# Mutating a minibinder against a universal stress protein

The target is a universal stress protein from Solidesulfovibrio aerotolerans.

Target sequence: MRILVALDQSPFAVTVLEKAIALAKTQGATLSIMTVAEDFFDLGDYLDVVSVTDKIFAATKADAQKYGDLAKASGIDAEVVVEQGVSPADLIIAHAENKAIDMIVMGHQGKKGLSKYLIGSVAARVVSHAPCSVLVIR

Starting binder sequence: RLIPPDSVERILADVVALPAPDRSVESVARGARVSRARDDDGDEYDVIVFDEPEFILVLRVRRRRQ

Predicted structure:
């Protein structure tokens, strides 16, 4: 069984990762950690694509290392994948196809949302189009 | 409600423990929503949706080839 956990820079990412680690241990599964850089379109005032893109990617790489270290401290050597693009959902779906992932684990919000009862657009698209089972953490 | 997420682990254990040719939804559903889907190759599977306070689990269980 192959588990892919997709993480962003939200404060809930560590909770999502902990759930994925626990699941991988109980299932005897391999774990891949995929960090996807947030779309900063919401920042509004700055569309300096080069500078913003570089900062987002650097932060995403730093988070990826942190997440990999957390998994290793819990006894799992997880593969770490860092992606950035305009469609995080499509990147997650494509990776799941290419690596024959059996389950995607992700948070229900792609960005900080106001309500736990709403599913974010990234999670909704992954659920609808993923080639495998999906676990969304609320 | 706290850890472990027994419902996720139990659901997955039930699916793995039932490698029956005719995968029964009742054996794994536990009151969950069930729908049927078909991929581009014509293979049918059940899509089982567990909508819980702490998680949403969407399982794809292949039933049979058409």
């Amino acid at each position: 069984m192959r588990i892919l956990v997709a993480l962003d820079q939200s404060p809930f990412a560590v909770t999502v990762l902990e759930k994925a680690i626990a699941l991988a241990k109980t299932q005897g599964a391999t774990l891949s950690i995929m960090t996807v850089a947030e779309d900063f379109f919401d920042l509004g005032d700055y569309l300096d694509v080069v500078s913003v893109t570089d900062k987002i990617f650097a932060a995403t790489k730093a988070d990826a290392q942190k997440y990999g270290d957390l998994a290793k401290a819990s006894g799992i050597d997880a593969e770490v994948v860092v992606e950035q693009g305009v469609s995080p959902a499509d990147l997650i779906i494509a990776h799941a196809e290419n690596k024959a992932i059996d389950m995607i684990v992700m948070g229900h919000q792609g960005k900080k949302g106001l309500s736990k009862y709403l599913i974010g657009s990234v999670a909704a698209r992954v659920v609808s189009h993923a080639p495998c089972s999906v676990l969304v953490i609320r | 409600r706290l850890i472990p997420p027994d419902s996720v682990e139990r659901i997955l254990a039930d699916v793995v423990a039932l490698p029956a040719p005719d995968r029964s939804v009742e054996s794994v559903a536990r009151g969950a929503r069930v729908s049927r889907a078909r991929d581009d190759d014509g293979d049918e599977y059940d899509v089982i949706v567990f909508d819980e306070p702490e998680f949403i689990l969407v399982l794809r269980v292949r039933r049979r080839r058409q």

Every structure here, and every gain, loss or tie, is computed rather than measured.

## Round 1: L57E

Problem: Binder L57, on strand 3, rests against target L135. Would ordering L57E give a better predicted binder than the starting design, our first reference?

Solution: No, a far worse one. No reliable binding arrangement emerges, probably because burying glutamate's charge against leucine is costly.

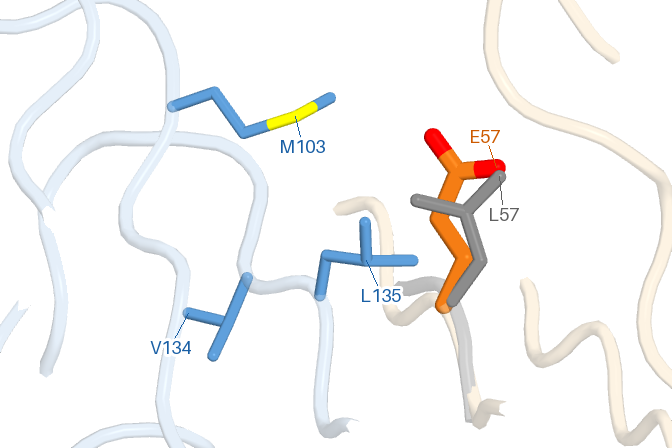
L57E near target M103, V134 and L135, with the old side chain gray, the new one orange and target residues blue. Only one of the repeated predictions is pictured each time, with dashes for its possible hydrogen bonds; the text follows the consensus of the predictions, so the two can differ.

## Round 2: I3G

Problem: Binder loop residue I3 has no lasting target contact. Is I3G likely to strengthen binding?

Solution: No, it is predicted to be neutral, and the reference stays. Glycine also finds no partner, suggesting that this side chain contributes little.

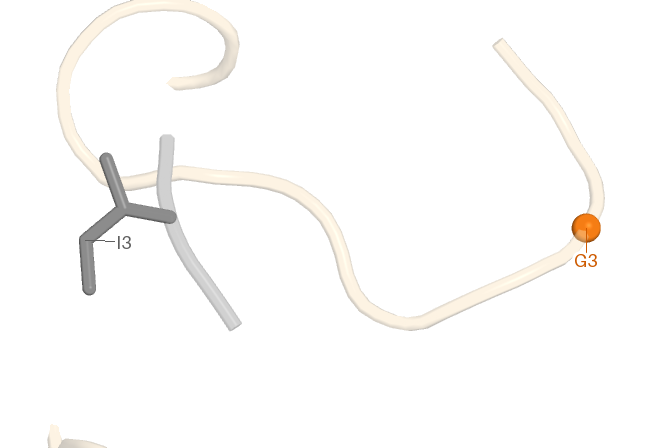
I3G, with the old binder overlaid on the new pose.

## Round 3: E52M

Problem: Binder E52, on strand 2, grazes target R138. Is the E52M variant predicted to bind less well than the reference?

Solution: No, far better, and it becomes the reference. The M52 backbone hydrogen-bonds to target R138 and the binder shifts. Its R1 and D14 engage target I101 and T26 respectively, while its V8, E9 and L12 lose contacts. The gain may come from this repositioning.

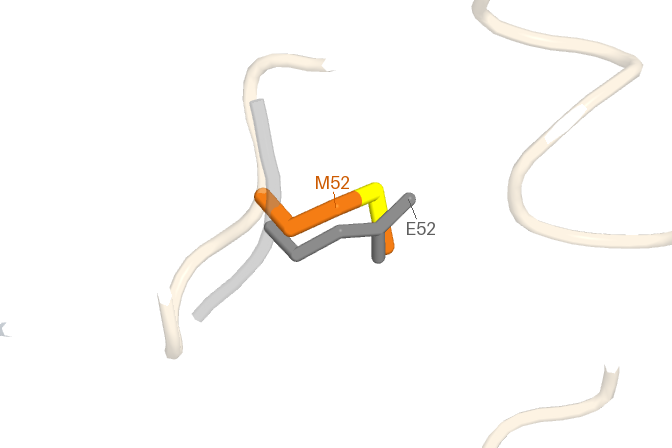
Close-up of E52M.

## Round 4: R1S

Problem: Binder loop residue R1 touches target A100 and D102, makes backbone hydrogen bonds with I101 and P131, and lies near the target's like-charged R2. What does R1S do to the complex's predicted strength?

Solution: It weakens it greatly. Serine holds no stable contact, and the binder slides back toward its starting contacts. Arginine may help anchor the newer pose.

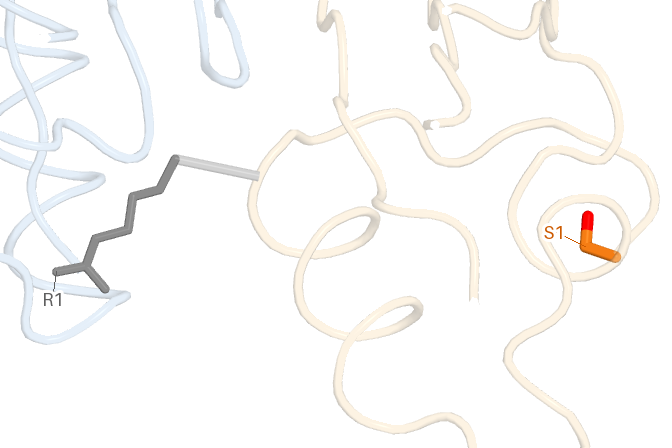
R1S, with the old binder overlaid on the new pose.

## Round 5: L18I

Problem: Binder L18, in helix 1, touches target K19 and A22, and its backbone hydrogen-bonds to that lysine. Would ordering L18I give a better predicted binder?

Solution: Yes, and it becomes the reference. Isoleucine loses the hydrogen bond but keeps the packing and adds target L23, so its branching seems to suit this largely nonpolar patch.

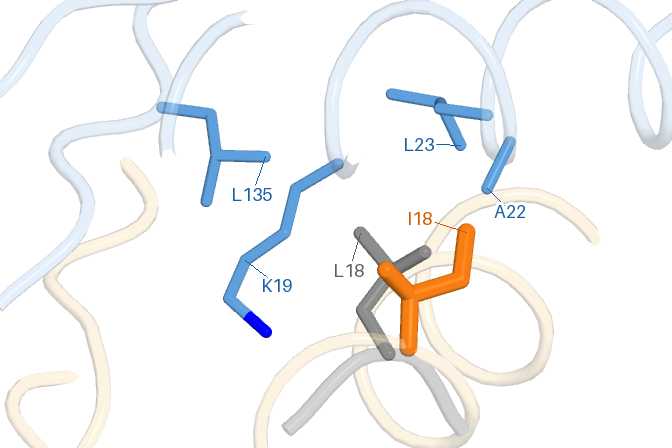
L18I near target K19, A22, L23 and L135.

## Round 6: E54I

Problem: Binder loop residue E54 pairs its backbone with that of target R138. Is E54I likely to strengthen binding?

Solution: No, predicted binding is much weaker. That bond survives, but binder R1 loses its bond to target P131. Glutamate's charge may suit the nearby target arginine, though the contacts leave the cause unclear.

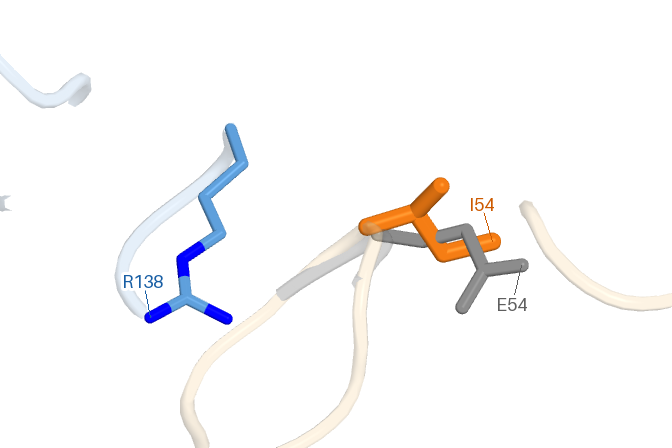
E54I near target R138.

## Round 7: P19A

Problem: Binder P19, in helix 1, leans on target I137. Is the P19A variant predicted to bind less well than the reference?

Solution: Yes, far less well. Alanine loses that contact, the pose moves and binder R1 gives up several partners. A methyl group is probably too small here.

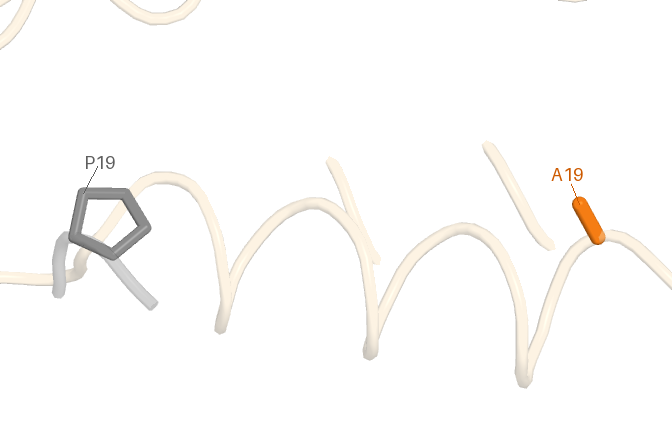
P19A, with the old binder overlaid on the new pose.

## Round 8: I18L/D51R

Problem: Binder I18 meets target K19, A22 and L23, while binder D51, on strand 2, forms a salt bridge with target R138. What does I18L/D51R do to the complex's predicted strength?

Solution: It weakens it sharply, leaving no dependable pose. I18L undoes an earlier gain and D51R plausibly turns attraction into repulsion, so both may contribute.

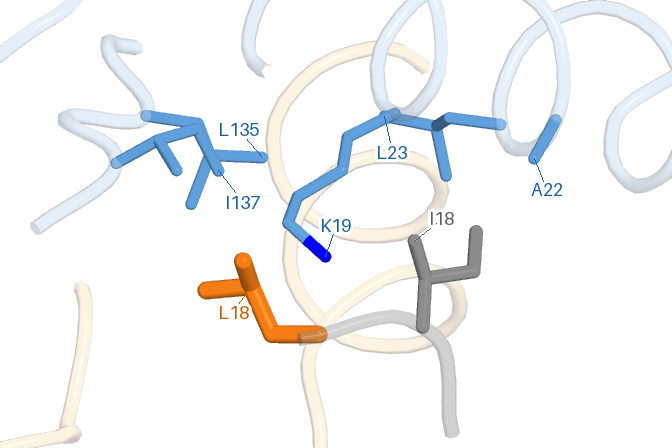
I18L overlaid on the earlier pose, near target K19, A22, L23, L135 and I137.

## Round 9: R10Y

Problem: Binder R10, in helix 1, hydrogen-bonds to target Q27. Would ordering R10Y give a better predicted binder?

Solution: No, a much worse one. Tyrosine finds no lasting partner, and binder R1 loses target D102. The rigid ring probably cannot reproduce arginine's flexible reach.

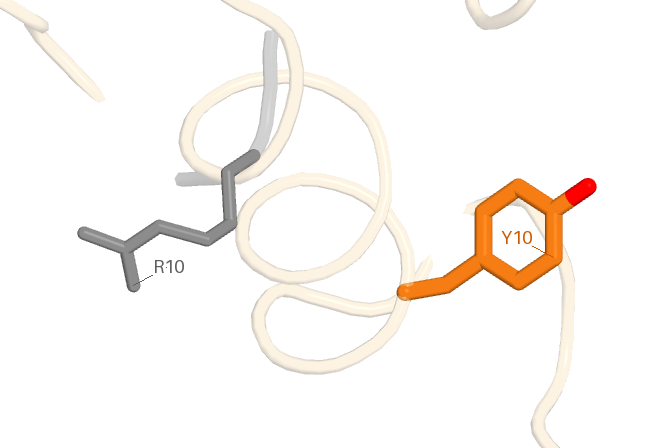
R10Y, with the old binder overlaid on the new pose.

## Round 10: D14W

Problem: Binder D14, in helix 1, touches target T26 and hydrogen-bonds to Q27. Is D14W likely to strengthen binding?

Solution: No, predicted binding falls steeply. Tryptophan keeps neither contact, and the binder shifts, loosening its R1. This polar spot appears to prefer a small hydrogen-bond acceptor.

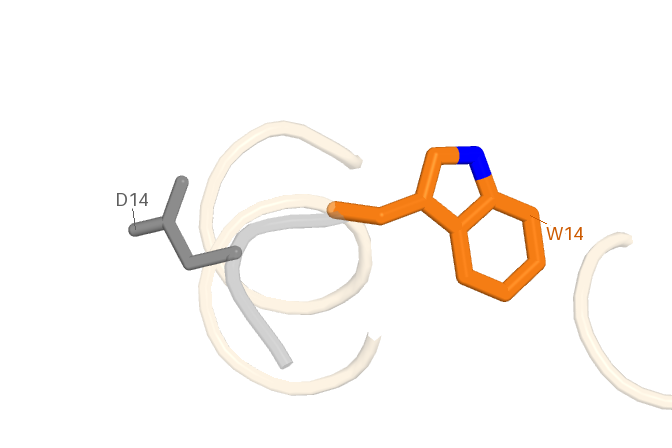
D14W, with the old binder overlaid on the new pose.

## Round 11: I56V/R60F

Problem: On strand 3, binder I56 pairs backbones with target V136 and touches R138. Binder R60 hydrogen-bonds to the backbones of target V127, A130 and C132, while its own backbone bonds to S133. Is I56V/R60F predicted to bind less well than the reference?

Solution: Yes, far less well, with no reliable placement. Phenylalanine cannot donate arginine's side-chain hydrogen bonds and valine offers less packing surface, so either could be responsible.

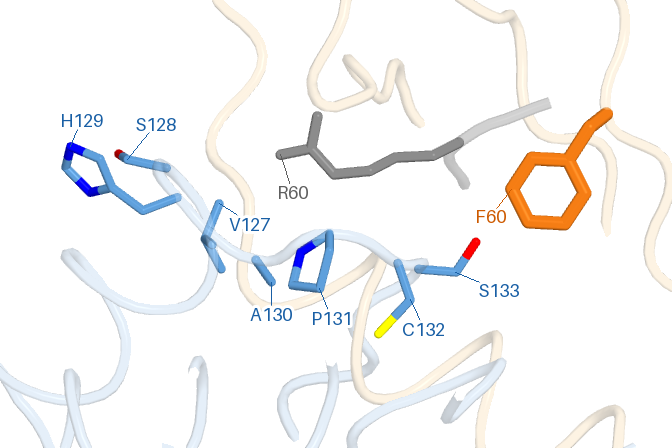
R60F overlaid on the earlier pose, near target V127 through S133.

## Round 12: I11E

Problem: Binder I11, in helix 1, only brushes target Q27 and M103. What does I11E do to the complex's predicted strength?

Solution: It weakens it greatly. Glutamate makes no stable contact, and the pose shifts, parting binder D14 from target T26 and binder V15 from target L23. Isoleucine may help seat the helix.

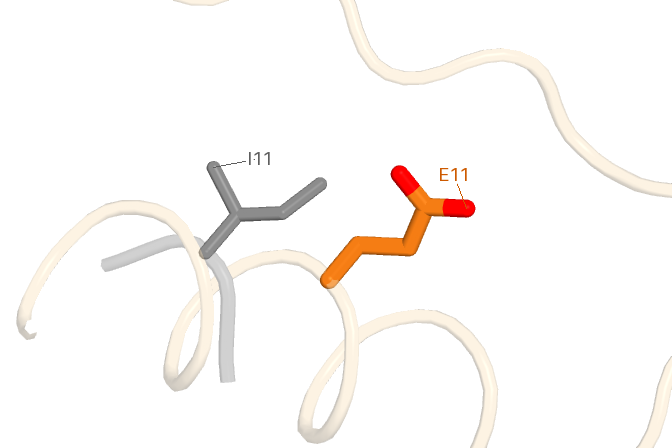
I11E, with the old binder overlaid on the new pose.

## Round 13: V15A/R60L

Problem: Binder V15, in helix 1, sits against target L23 and L135, while binder R60 bonds to the target backbone. Would ordering V15A/R60L give a better predicted binder?

Solution: No, a far worse one. The pose moves and alanine loses both contacts. Leucine touches target P131 and C132 and keeps the bond to S133, but lacks arginine's side-chain bonds. Either loss could matter.

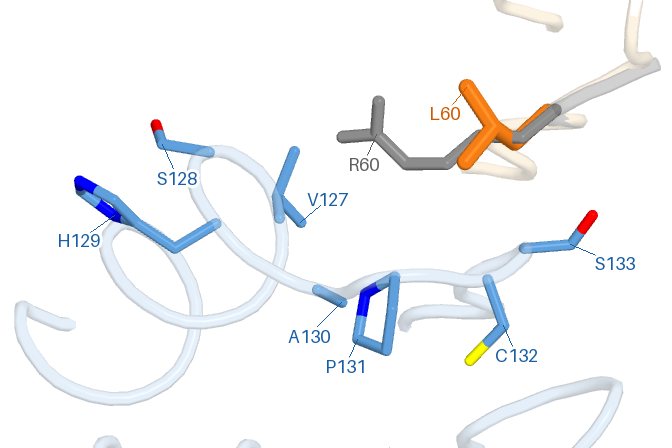
R60L near target V127 through S133.

## Round 14: I56M

Problem: Binder I56 pairs with target V136 and lies against R138. Is I56M likely to strengthen binding?

Solution: No, predicted binding is much weaker. Methionine keeps the pairing but packs against target V127 and V136 instead, and the binder shifts. Isoleucine's stiffer, strand-favoring shape may hold the pose better.

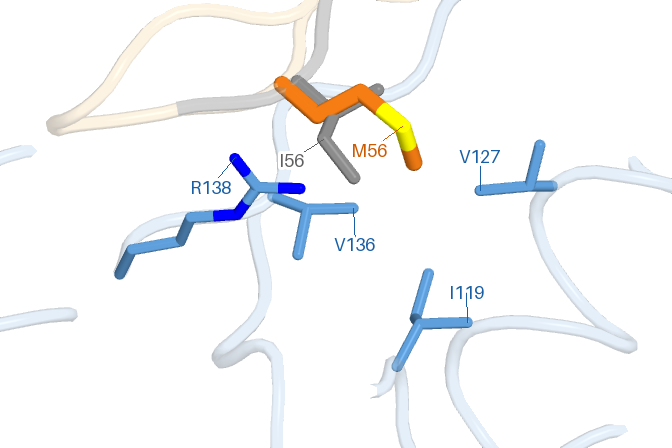
I56M near target I119, V127, V136 and R138.

## Round 15: R1Y/V58L

Problem: Binder R1 contacts target A100, I101, D102 and P131, while binder V58, on strand 3, pairs backbones with target V134. Is R1Y/V58L predicted to bind less well than the reference?

Solution: Yes, less well. Leucine preserves the pairing. Tyrosine touches target A100 and bonds to the E97 backbone but loses the other partners, possibly a poor trade, though neither mutation is tested alone.

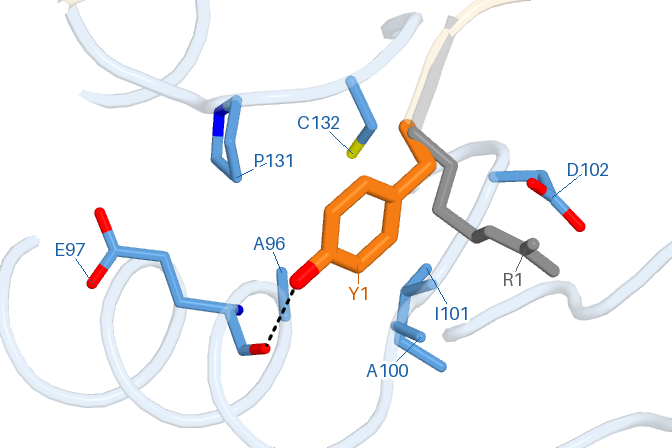
R1Y near target residues including E97, A100, I101, D102 and P131.

## Round 16: R10Y/L59V

Problem: Binder R10 bonds to target Q27, while binder L59, on strand 3, skims target M103 and S133. What does R10Y/L59V do to the complex's predicted strength?

Solution: It weakens it greatly. Tyrosine loses the bond, valine grazes only target S133, and the pose shifts. R10Y alone is very costly in round 9, so the effect of L59V remains unclear.

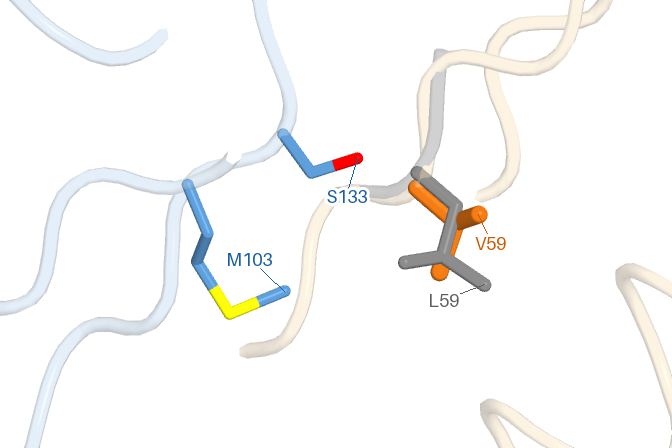
L59V near target M103 and S133.

## Round 17: F55W

Problem: Binder F55, on strand 3, presses against target L135. Would ordering F55W give a better predicted binder?

Solution: No, a far worse one. Tryptophan keeps target L135 and adds I137, while binder R1 loses target D102. These contacts do not explain so large a drop.

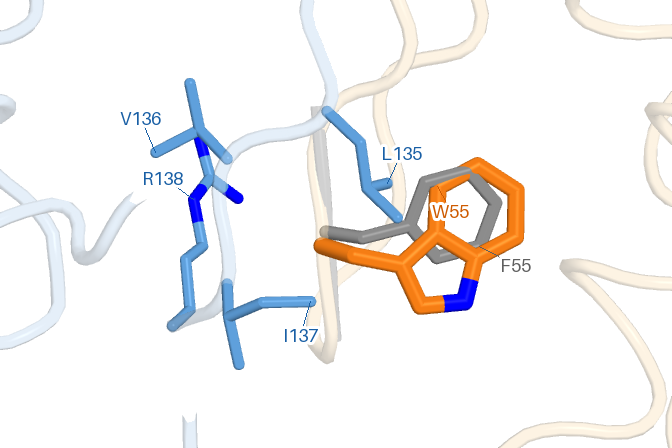
F55W near target L135 through R138.

## Round 18: R1S/P19L

Problem: Binder R1 contacts target A100, I101, D102 and P131, and binder P19 touches target I137. Is R1S/P19L likely to strengthen binding?

Solution: Yes, predicted binding improves, and this becomes the reference. Serine keeps only the backbone bond to target I101, while leucine spans target K19, L135 and I137. Broader packing may offset R1S, which hurts an earlier reference in round 4, but P19L is never tested alone.

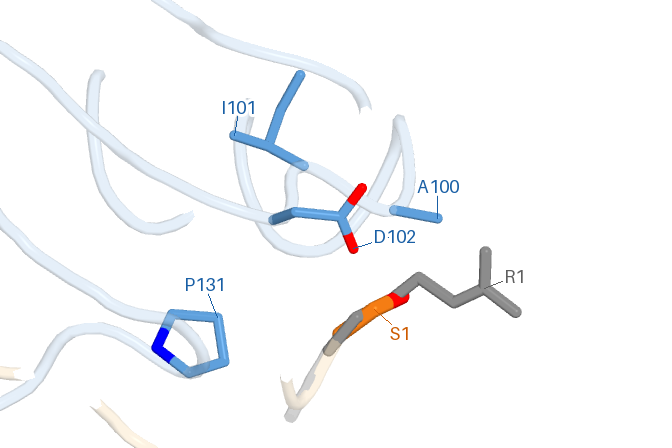
R1S near target A100, I101, D102 and P131.

## Round 19: I3V/F55R

Problem: Binder I3 now lightly touches target D102 and S133, and binder F55 rests on target L135. Is I3V/F55R predicted to bind less well than the reference?

Solution: Yes, far less well, and no trustworthy pose remains. Charge against target L135 is a plausible cause, echoing round 1, although I3V may contribute.

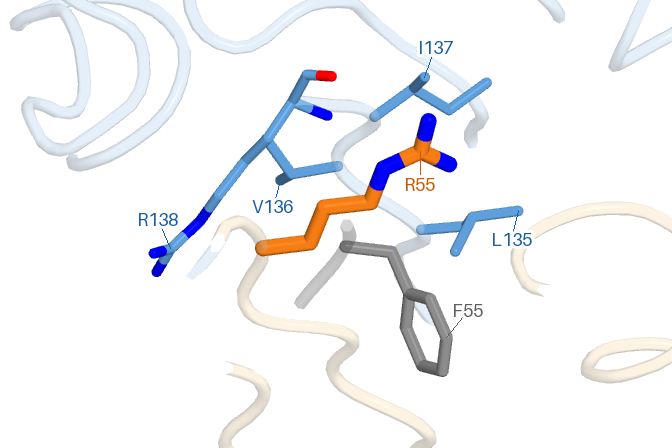
F55R overlaid on the earlier pose, near target L135 through R138.

## What this target wants

The best design carries R1S/L18I/P19L/E52M and is predicted to bind far better than the start, with a confidently modelled interface.

Final sequence: SLIPPDSVERILADVVAILAPDRSVESVARGARVSRARDDDGDEYDVIVFDMPEFILVLRVRRRRQ

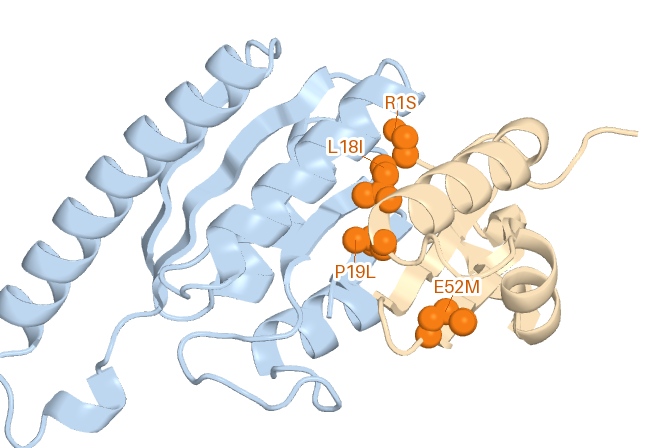
The final complex, with the target pale blue, the binder pale orange and side chains that differ from the start as orange spheres.

The predictions favor backbone pairing of binder E54, I56 and V58 with target R138, V136 and V134. Beside it, they favor nonpolar side chains: binder F55 and L57 against target L135, and binder V15, I18 and L19 across target K19, A22, L23, L135 and I137.

Around this core, the preferred design has polar partners: binder D51 for target R138, binder R10 and D14 for target T26 and Q27, and binder R60 for the target backbone at V127, A130 and C132. Methionine is favored over glutamate at binder position 52, while serine at position 1 is favored only in the company of L19.

On the binder, the predictions argue against charge at 11, 57 and probably 55, and against the large aromatics tried at 10, 14 and 55. They also disfavor alanine at 19, isoleucine at 54 and methionine at 56.